The target is a nucleotidyltransferase domain-containing protein from Bacillota.

Target sequence: MKKLGYRVLAEDGITVYHEREAIKINVLQAFSNIDADIFLFGSRATGKAHERSDYDIGYYADQISPQMLTELKDKLEEMPIAARVDLVDFTNLNSEFIRIALRGGVEIWKQRKKNSLFS

Starting nanobody binder, numbered sequentially along the chain: QVQLQESGGGLVQAGGSLRLSCAVSGIAVSDAHLYWYRQAPGKQRELVAIILRSGSTYYADSAKGRFTISRDNTKNTVYLQMDNLKPEDTAVYYCNAKTVTDSYWGQGTQVTVSS

A model of the two together, with the target as the first chain:
């Protein structure tokens, strides 16, 4: 299923985005009042993705409501796209996992003000 | 109730191979991020391999090229194929499943690699 764009409610009204940008906007809206690192990693960030590759999205923040994460996961799964979107919690993972997961490069979507993974 | 049970450990000569299994009940492996960790005596538990819900895989440097993580969604089982084993791979191996809200651990399986 190929689409030219996805409608997303943005600060200035409804805007049409490519699927990656639509995913990004939805994720950033969910984290809008949370001091978090948000980043794309895996094949979509390293340039090795194919059309059906999943989006691996990491987050690193102080405590986050499980309800908010569940609602965001449900919203992302309702998007009419073929690729799956994975939310991956880096907050409570050890430095070995973080190093392994990020060594191919990342695309930073939001950077935490305090104790960022990327500072 | 979620349960993880590792199996497939044992004694093997250096250069040999083992395949570990982690049978999962109570959740679908396709809905979780799955991990293999290991802990040698007197050492901290360390990550070995990862398979994300998406199917993406990642490996610790010590395991890359020798170990392969995989899953069988039909059998609801996660595997760790370990080839070219070395004495330093001797450890208790644990599987771990993480969902959005919870983290579950198995009880571990002993792998002993003799020279």
């Amino acid at each position: 299923m190929k689409k030219l764009g996805y409608r997303v409610l943005a600060e200035d009204g409804i805007t049409v985005y490519h699927e990656r940008e639509a995913i990004k906007i939805n994720v950033l809206q969910a984290f809008s009042n949370i001091d978090a690192d948000i980043f794309l990693f895996g094949s979509r960030a390293t340039g090795k993705a194919h059309e059906r590759s999943d989006y691996d999205i990491g987050y690193y923040a102080d405590q986050i409501s499980p309800q908010m994460l569940t609602e965001l996961k449900d919203k992302l799964e309702e998007m009419p796209i073929a690729a799956r979107v994975d939310l991956v919690d880096f907050t409570n993972l050890n430095s070995e996992f973080i190093r392994i997961a990020l060594r191919g490069g990342v695309e930073i979507w939001k950077q935490r003000k305090k104790n960022s993974l990327f500072s | 109730q979620v349960q993880l049970q590792e199996s497939g450990g044992g004694l093997v000569q250096a250069g040999g191979s083992l395949r570990l299994s982690c049978a999962v009940s109570g959740i679908a492996v396709s809905d979780a991020h799955l991990y293999w960790y290991r802990q040698a005596p007197g050492k901290q538990r360390e990550l070995v391999a990862i398979i994300l819900r998406s199917g993406s895989t990642y490996y610790a440097d010590s395991a890359k090229g020798r170990f392969t993580i995989s899953r069988d969604n039909t059998k609801n089982t996660v595997y760790l194929q370990m080839d070219n084993l070395k004495p330093e791979d001797t450890a208790v191996y644990y599987c771990n499943a993480k969902t959005v809200t919870d983290s579950y651990w198995g009880q571990g399986t002993q792998v002993t690699v003799s020279s």

All structures and effects are computed rather than measured, each outcome resting on a comparison of scores for predicted interfaces.

## Mutant 1

Ser30Ala in CDR1 with Tyr59Arg in CDR2 scores below the starting design, which remains the template. The original residues make only glancing contacts, Ser30 with target Arg84 and Tyr59 with target Ile100 and Arg103. The mutant has no reliably predicted binding mode. Repulsion between the new arginine and target Arg103 is plausible, but the two substitutions cannot be separated.

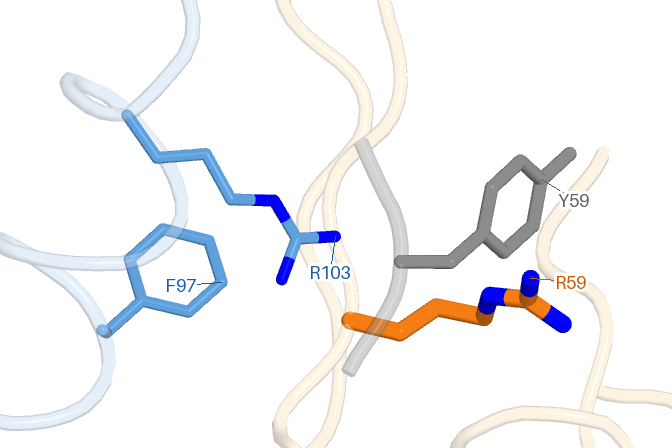
Tyr59Arg is shown with the old side chain in gray, the new one in orange and target Phe97 and Arg103 in blue. Dashes in these pictures mark polar contacts in a single prediction; some don't hold up in repeat predictions, and the text doesn't count them.

## Mutant 2

The CDR2 pair Ser56Lys and Tyr58Phe is predicted to be strongly deleterious. In the template, Ser56 hydrogen-bonds to target Asp56, and Tyr58 rests against target Phe41, Ile100 and Ala101. The mutant cannot be placed with confidence. Lysine complements aspartate in charge but may be too long here, and the loss of the tyrosine hydroxyl could also matter.

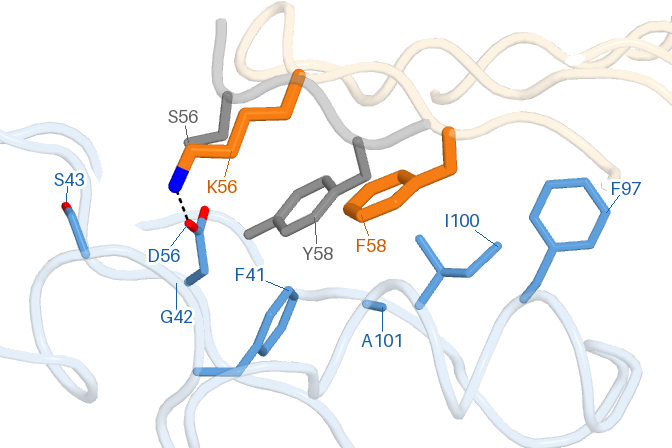
Tyr58Phe and Ser56Lys appear with target Phe41, Asp56, Phe97, Ile100 and Ala101.

## Mutant 3

His33Phe in CDR1 is far inferior by the score. The histidine lies against target Asp86 and Val88 and hydrogen-bonds to the backbone of target Leu87, whereas the mutant's orientation is uncertain. Phenylalanine keeps a ring but cannot form that bond, suggesting that this partly polar site needs a polar partner.

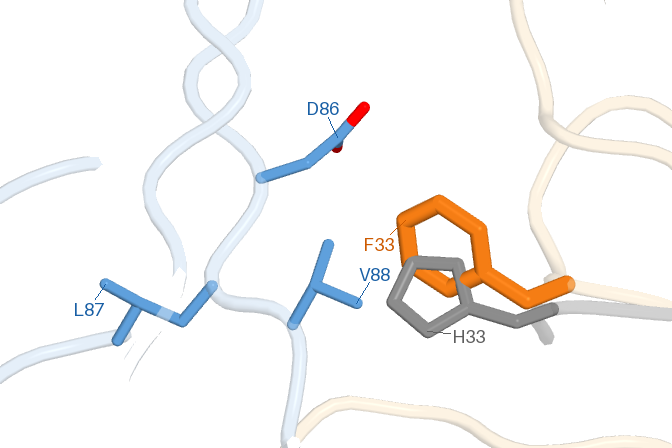
His33Phe is shown beside target Asp86, Leu87 and Val88.

## Mutant 4

Ile50Pro in CDR2 gives a much poorer predicted binder. The isoleucine makes a hydrophobic contact with target Phe97, and no dependable complex emerges after its replacement. Proline is shorter and lacks a backbone amide hydrogen, so it may both uncover the ring and distort the binder's backbone.

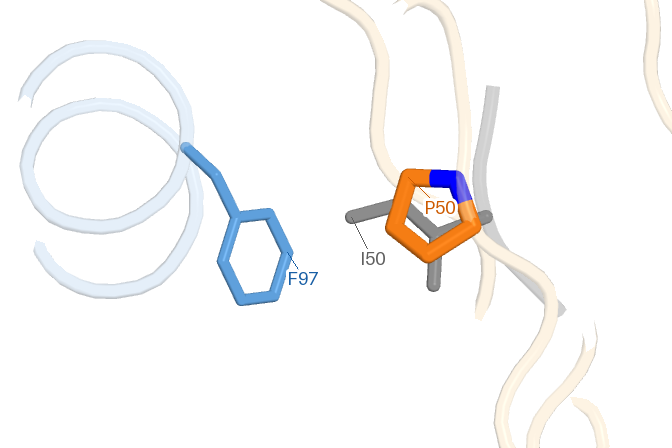
Ile50Pro is drawn with target Phe97.

## Mutant 5

Together, Ser30Lys and His33Val in CDR1 score far below the template. The binding mode is unresolved. Valine cannot reproduce the histidine's hydrogen bond to target Leu87, and lysine would bring positive charge near target Arg84, which the serine only grazes. Either could account for the loss.

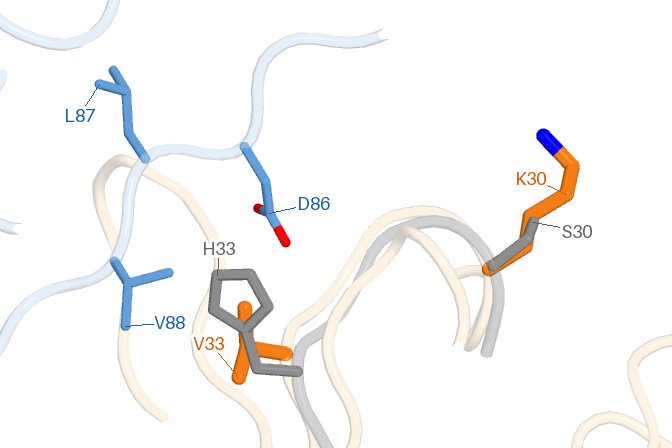
His33Val and Ser30Lys appear with target Asp86, Leu87 and Val88.

## Mutant 6

Thr101Ile in CDR3 is predicted to be neutral and is not kept. Threonine brushes target Pro66 and Thr70, while isoleucine settles against Pro66. The closer nonpolar contact with this helix is apparently insufficient by itself.

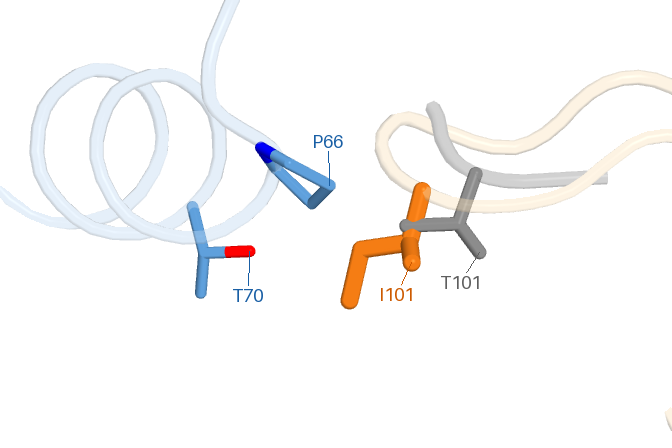
Thr101Ile is shown near target Pro66 and Thr70.

## Mutant 7

With Ser54Arg in CDR2, the binder is far inferior by the score. The serine contacts target Asp54 and hydrogen-bonds to target Asp56 and, through its own backbone, to target Asp86. Despite these acidic surroundings, arginine yields no convincing complex. A small side chain may matter more here than charge complementarity.

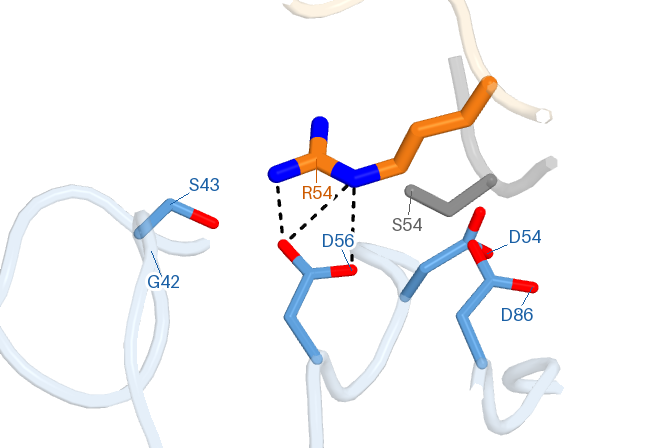
Ser54Arg is drawn among target Gly42, Ser43, Asp54, Asp56 and Asp86.

## Mutant 8

Tyr59Met in CDR2 with Thr101Pro in CDR3 scores far above the template and replaces it. Met59 stays peripheral, as the tyrosine is, just reaching target Phe97 and Ile100. Pro101 sits against target Pro66 and Leu69, on a helix that threonine only skims.

Nearby, binder Thr99 and Val100 gain backbone hydrogen bonds to target Lys73, and Val100 gains contact with target Leu87. Proline may hold CDR3 in a favorable shape, although neither substitution is tested alone.

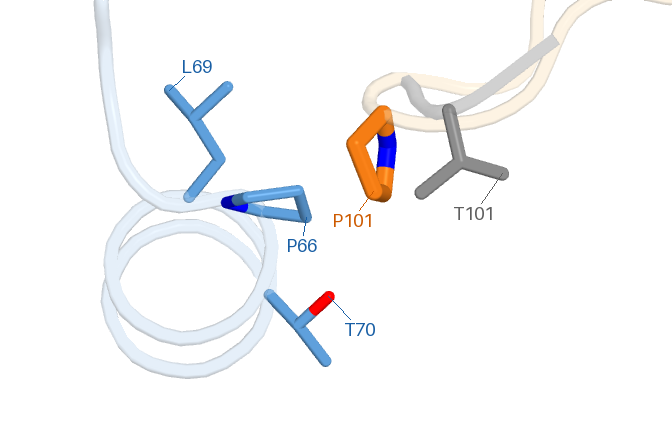
Thr101Pro appears with target Pro66, Leu69 and Thr70.

## Mutant 9

Thr99Ile in CDR3 scores about level with the new template and is not adopted. The threonine's backbone hydrogen bond to target Lys73 gives way to a marginal contact, while binder Lys98 gains a salt bridge to target Asp89. The two effects may cancel.

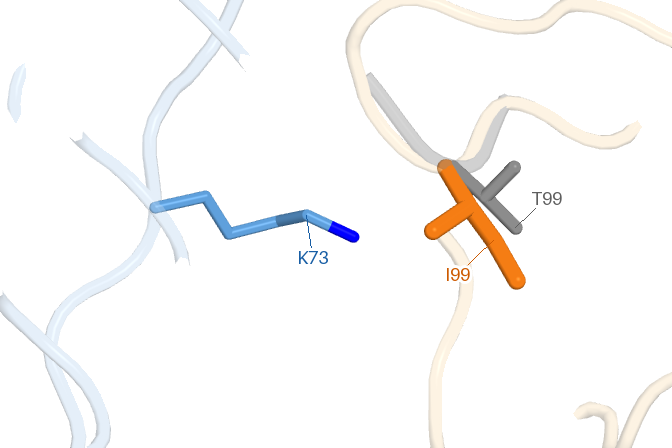
Thr99Ile is shown beside target Lys73.

## Mutant 10

Combining Tyr58Leu in CDR2 with Val100Ser in CDR3 produces a much poorer predicted binder. Leucine retains the tyrosine's contacts with target Phe97, Ile100 and Ala101. Serine, however, loses the valine's packing against target Leu69 and Leu87 and its backbone hydrogen bond to target Lys73. This suggests that binder position 100 needs hydrophobic bulk, though losing the ring at 58 may contribute.

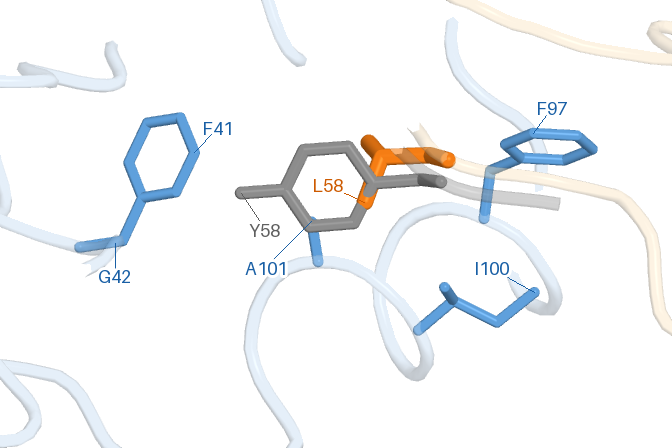
Tyr58Leu is drawn with target Phe41, Phe97, Ile100 and Ala101.

## Mutant 11

Tyr35Arg in CDR1 plus Thr99Ser in CDR3 is predicted to be highly deleterious. Both residues at binder position 35 lightly touch target Leu93, with arginine also just reaching target Asp89. Ser99 still hydrogen-bonds to target Lys73.

Elsewhere, three hydrogen bonds involving backbone atoms disappear, from binder His33, Arg53 and Ser54 to target Leu87, Val85 and Asp86, respectively. New contacts, including a bond from His33 to target Asp86, seemingly fail to compensate for this disruption along the target strand.

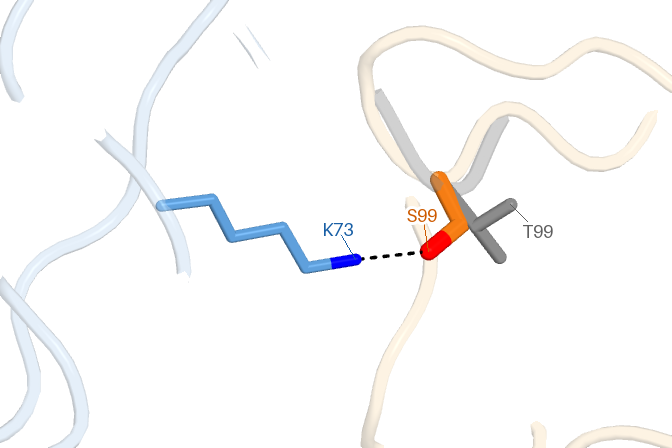
Thr99Ser appears next to target Lys73.

## Mutant 12

His33Phe in CDR1 with Arg53Lys in CDR2 scores far below the template. The arginine forms salt bridges with target Glu77 and Asp86 and a hydrogen bond to the backbone of target Val85, while the histidine bonds to target Leu87. The mutant's contacts cannot be assigned reliably. Since His33Phe alone is strongly deleterious in mutant 3, the result says little about lysine.

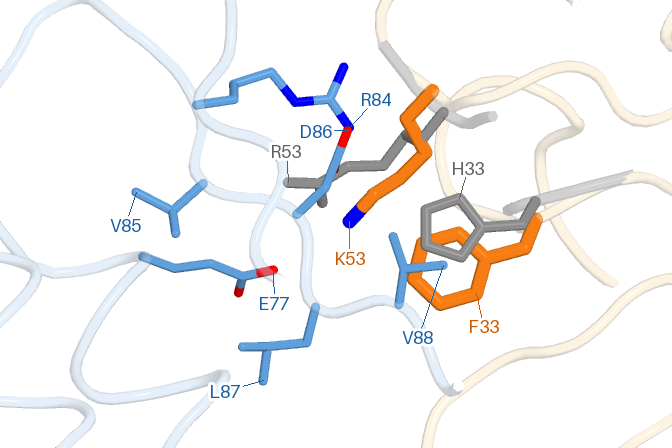
Arg53Lys and His33Phe are laid onto the template's pose, with target Glu77 and Arg84 through Val88.

## Mutant 13

Ser30Glu in CDR1 is equivalent by the score, leaving the template unchanged. The serine's backbone hydrogen-bonds to target Arg84, whereas glutamate makes only slight contact. No salt bridge is modelled despite the opposite charges, which may explain the lack of benefit.

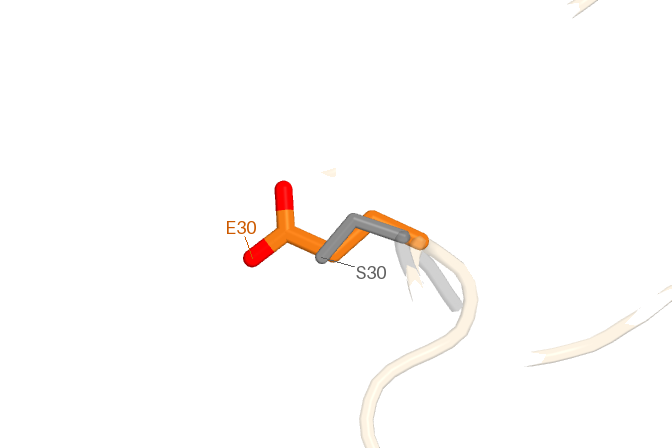
Ser30Glu is shown with no target residue close enough to be drawn.

## Mutant 14

The CDR1 pair Ala32Leu and His33Asn is predicted to be beneficial, and both enter the template. Neither residue at position 32 contacts the target consistently. Asn33 exchanges the histidine's packing and its bond to target Leu87 for a hydrogen bond to target Asp86, consistent with a preference for polarity here.

Binder Arg53 also loses its salt bridge to target Glu77, and Ser54 its backbone bond to target Asp86. The contacts therefore do not readily explain the gain, and neither substitution can be credited alone.

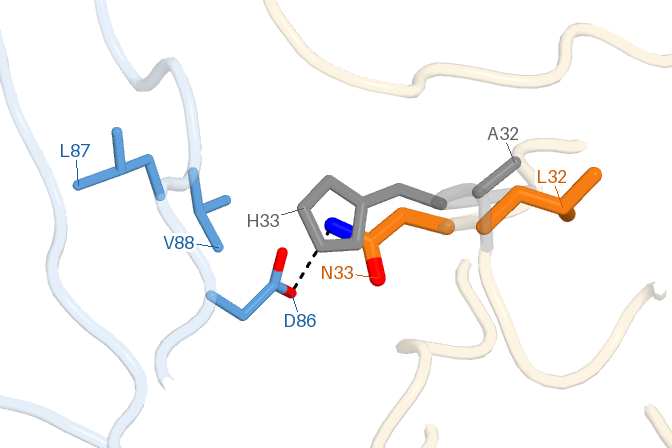
His33Asn and Ala32Leu are drawn with target Asp86, Leu87 and Val88.

## Mutant 15

Arg53Tyr in CDR2 with Val100Tyr in CDR3 is far inferior by the score. In the template, Arg53 lies against target Arg84 and Asp86, and Val100 against target Leu69 and Leu87. The mutant has no well-defined placement. Tyrosine may be too large for the valine's site, but an effect at position 53 is not excluded.

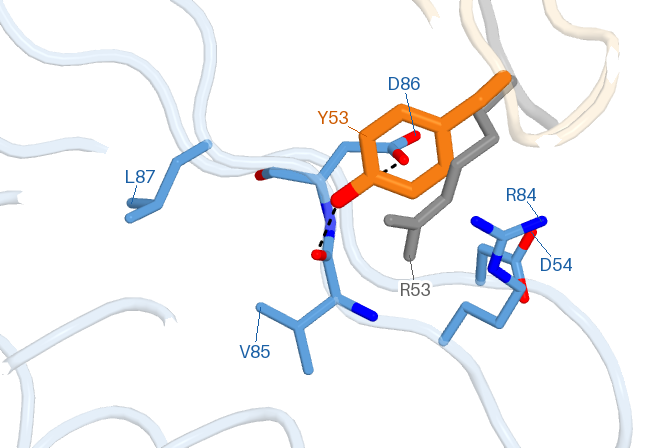
Arg53Tyr appears with target Asp54 and Arg84 through Leu87.

## Mutant 16

Asn33Ile in CDR1 and Tyr58Trp in CDR2 together make a far poorer predicted binder. No trustworthy complex is obtained. Isoleucine cannot keep the asparagine's hydrogen bond to target Asp86, echoing the other nonpolar replacements at this position. Tryptophan may additionally crowd target Phe97, Ile100 and Ala101, where the tyrosine fits.

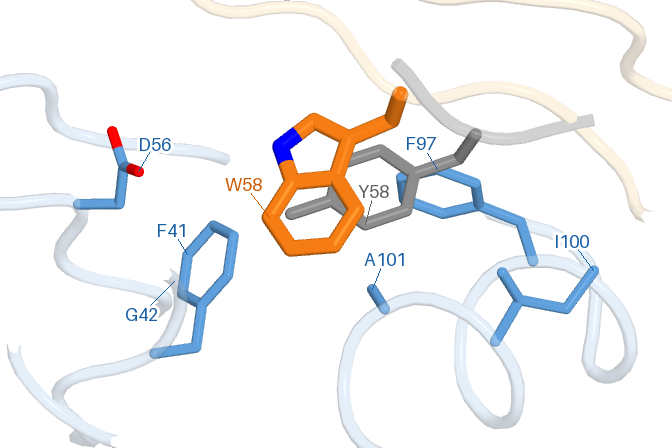
Tyr58Trp is shown among target Phe41, Asp56, Phe97, Ile100 and Ala101.

## Mutant 17

Arg53Phe in CDR2 is superior by the score and is retained. The arginine, now without its earlier salt bridges, contacts target Arg84 and Asp86 while holding its positive charge close to that of Arg84. Phenylalanine keeps both contacts and adds target Val85. Relief of repulsion and broader packing probably explain the gain. This also points to Val100Tyr, or possibly the extra hydroxyl at 53, as the liability in mutant 15.

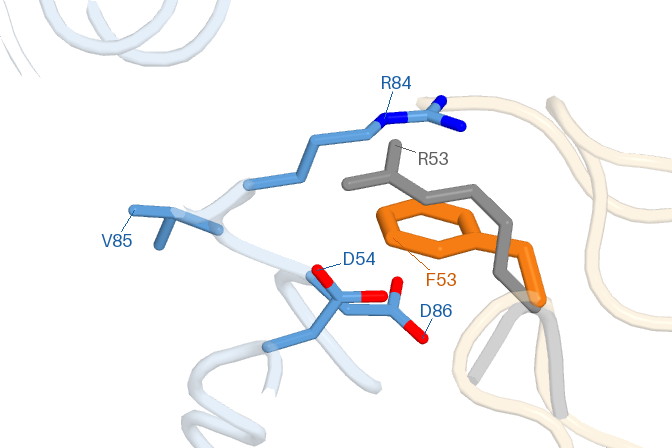
Arg53Phe is drawn with target Asp54, Arg84, Val85 and Asp86.

## Final design and target preferences

The best design carries Ala32Leu, His33Asn, Arg53Phe, Tyr59Met and Thr101Pro. It scores far above the starting design, and its interface is predicted with confidence.

Final sequence: QVQLQESGGGLVQAGGSLRLSCAVSGIAVSDLNLYWYRQAPGKQRELVAIILFSGSTYMADSAKGRFTISRDNTKNTVYLQMDNLKPEDTAVYYCNAKTVPDSYWGQGTQVTVSS

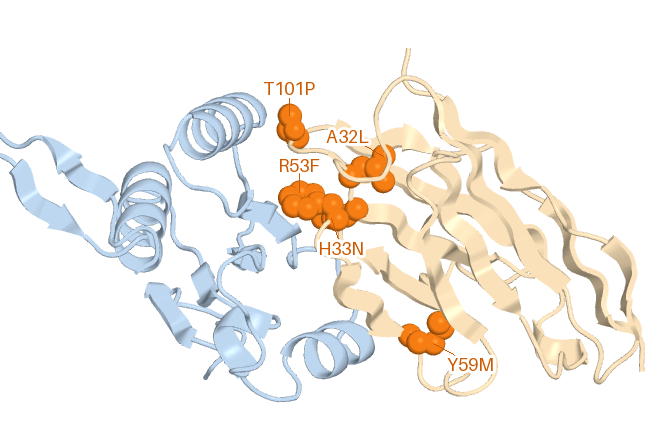
The final complex shows the target in pale blue and the binder in pale orange, with side chains that differ from the start as orange spheres.

Along the target strand from Arg84 to Val88, the predictions favor a hydrogen-bonding side chain at binder position 33 and, in the Leu32 and Asn33 background, phenylalanine over arginine at 53. Binder Asp31 pairs with target Arg84, and the small, polar Ser54 suits target Asp54 and Asp56.

The favored contacts elsewhere are largely hydrophobic. Binder Leu47, Ile50, Tyr58 and Ala60 gather around target Phe97, and Leu52 covers target Phe41 and Val88. In CDR3, compact, nonpolar Val100 and Pro101 meet the target helix bearing Pro66 and Leu69, with a backbone hydrogen bond to its Lys73.

The predictions disfavor nonpolar residues at binder position 33, proline at 50 and arginine at 54. Replacing Tyr58 or Val100 also appears costly, although that evidence comes only from double mutants.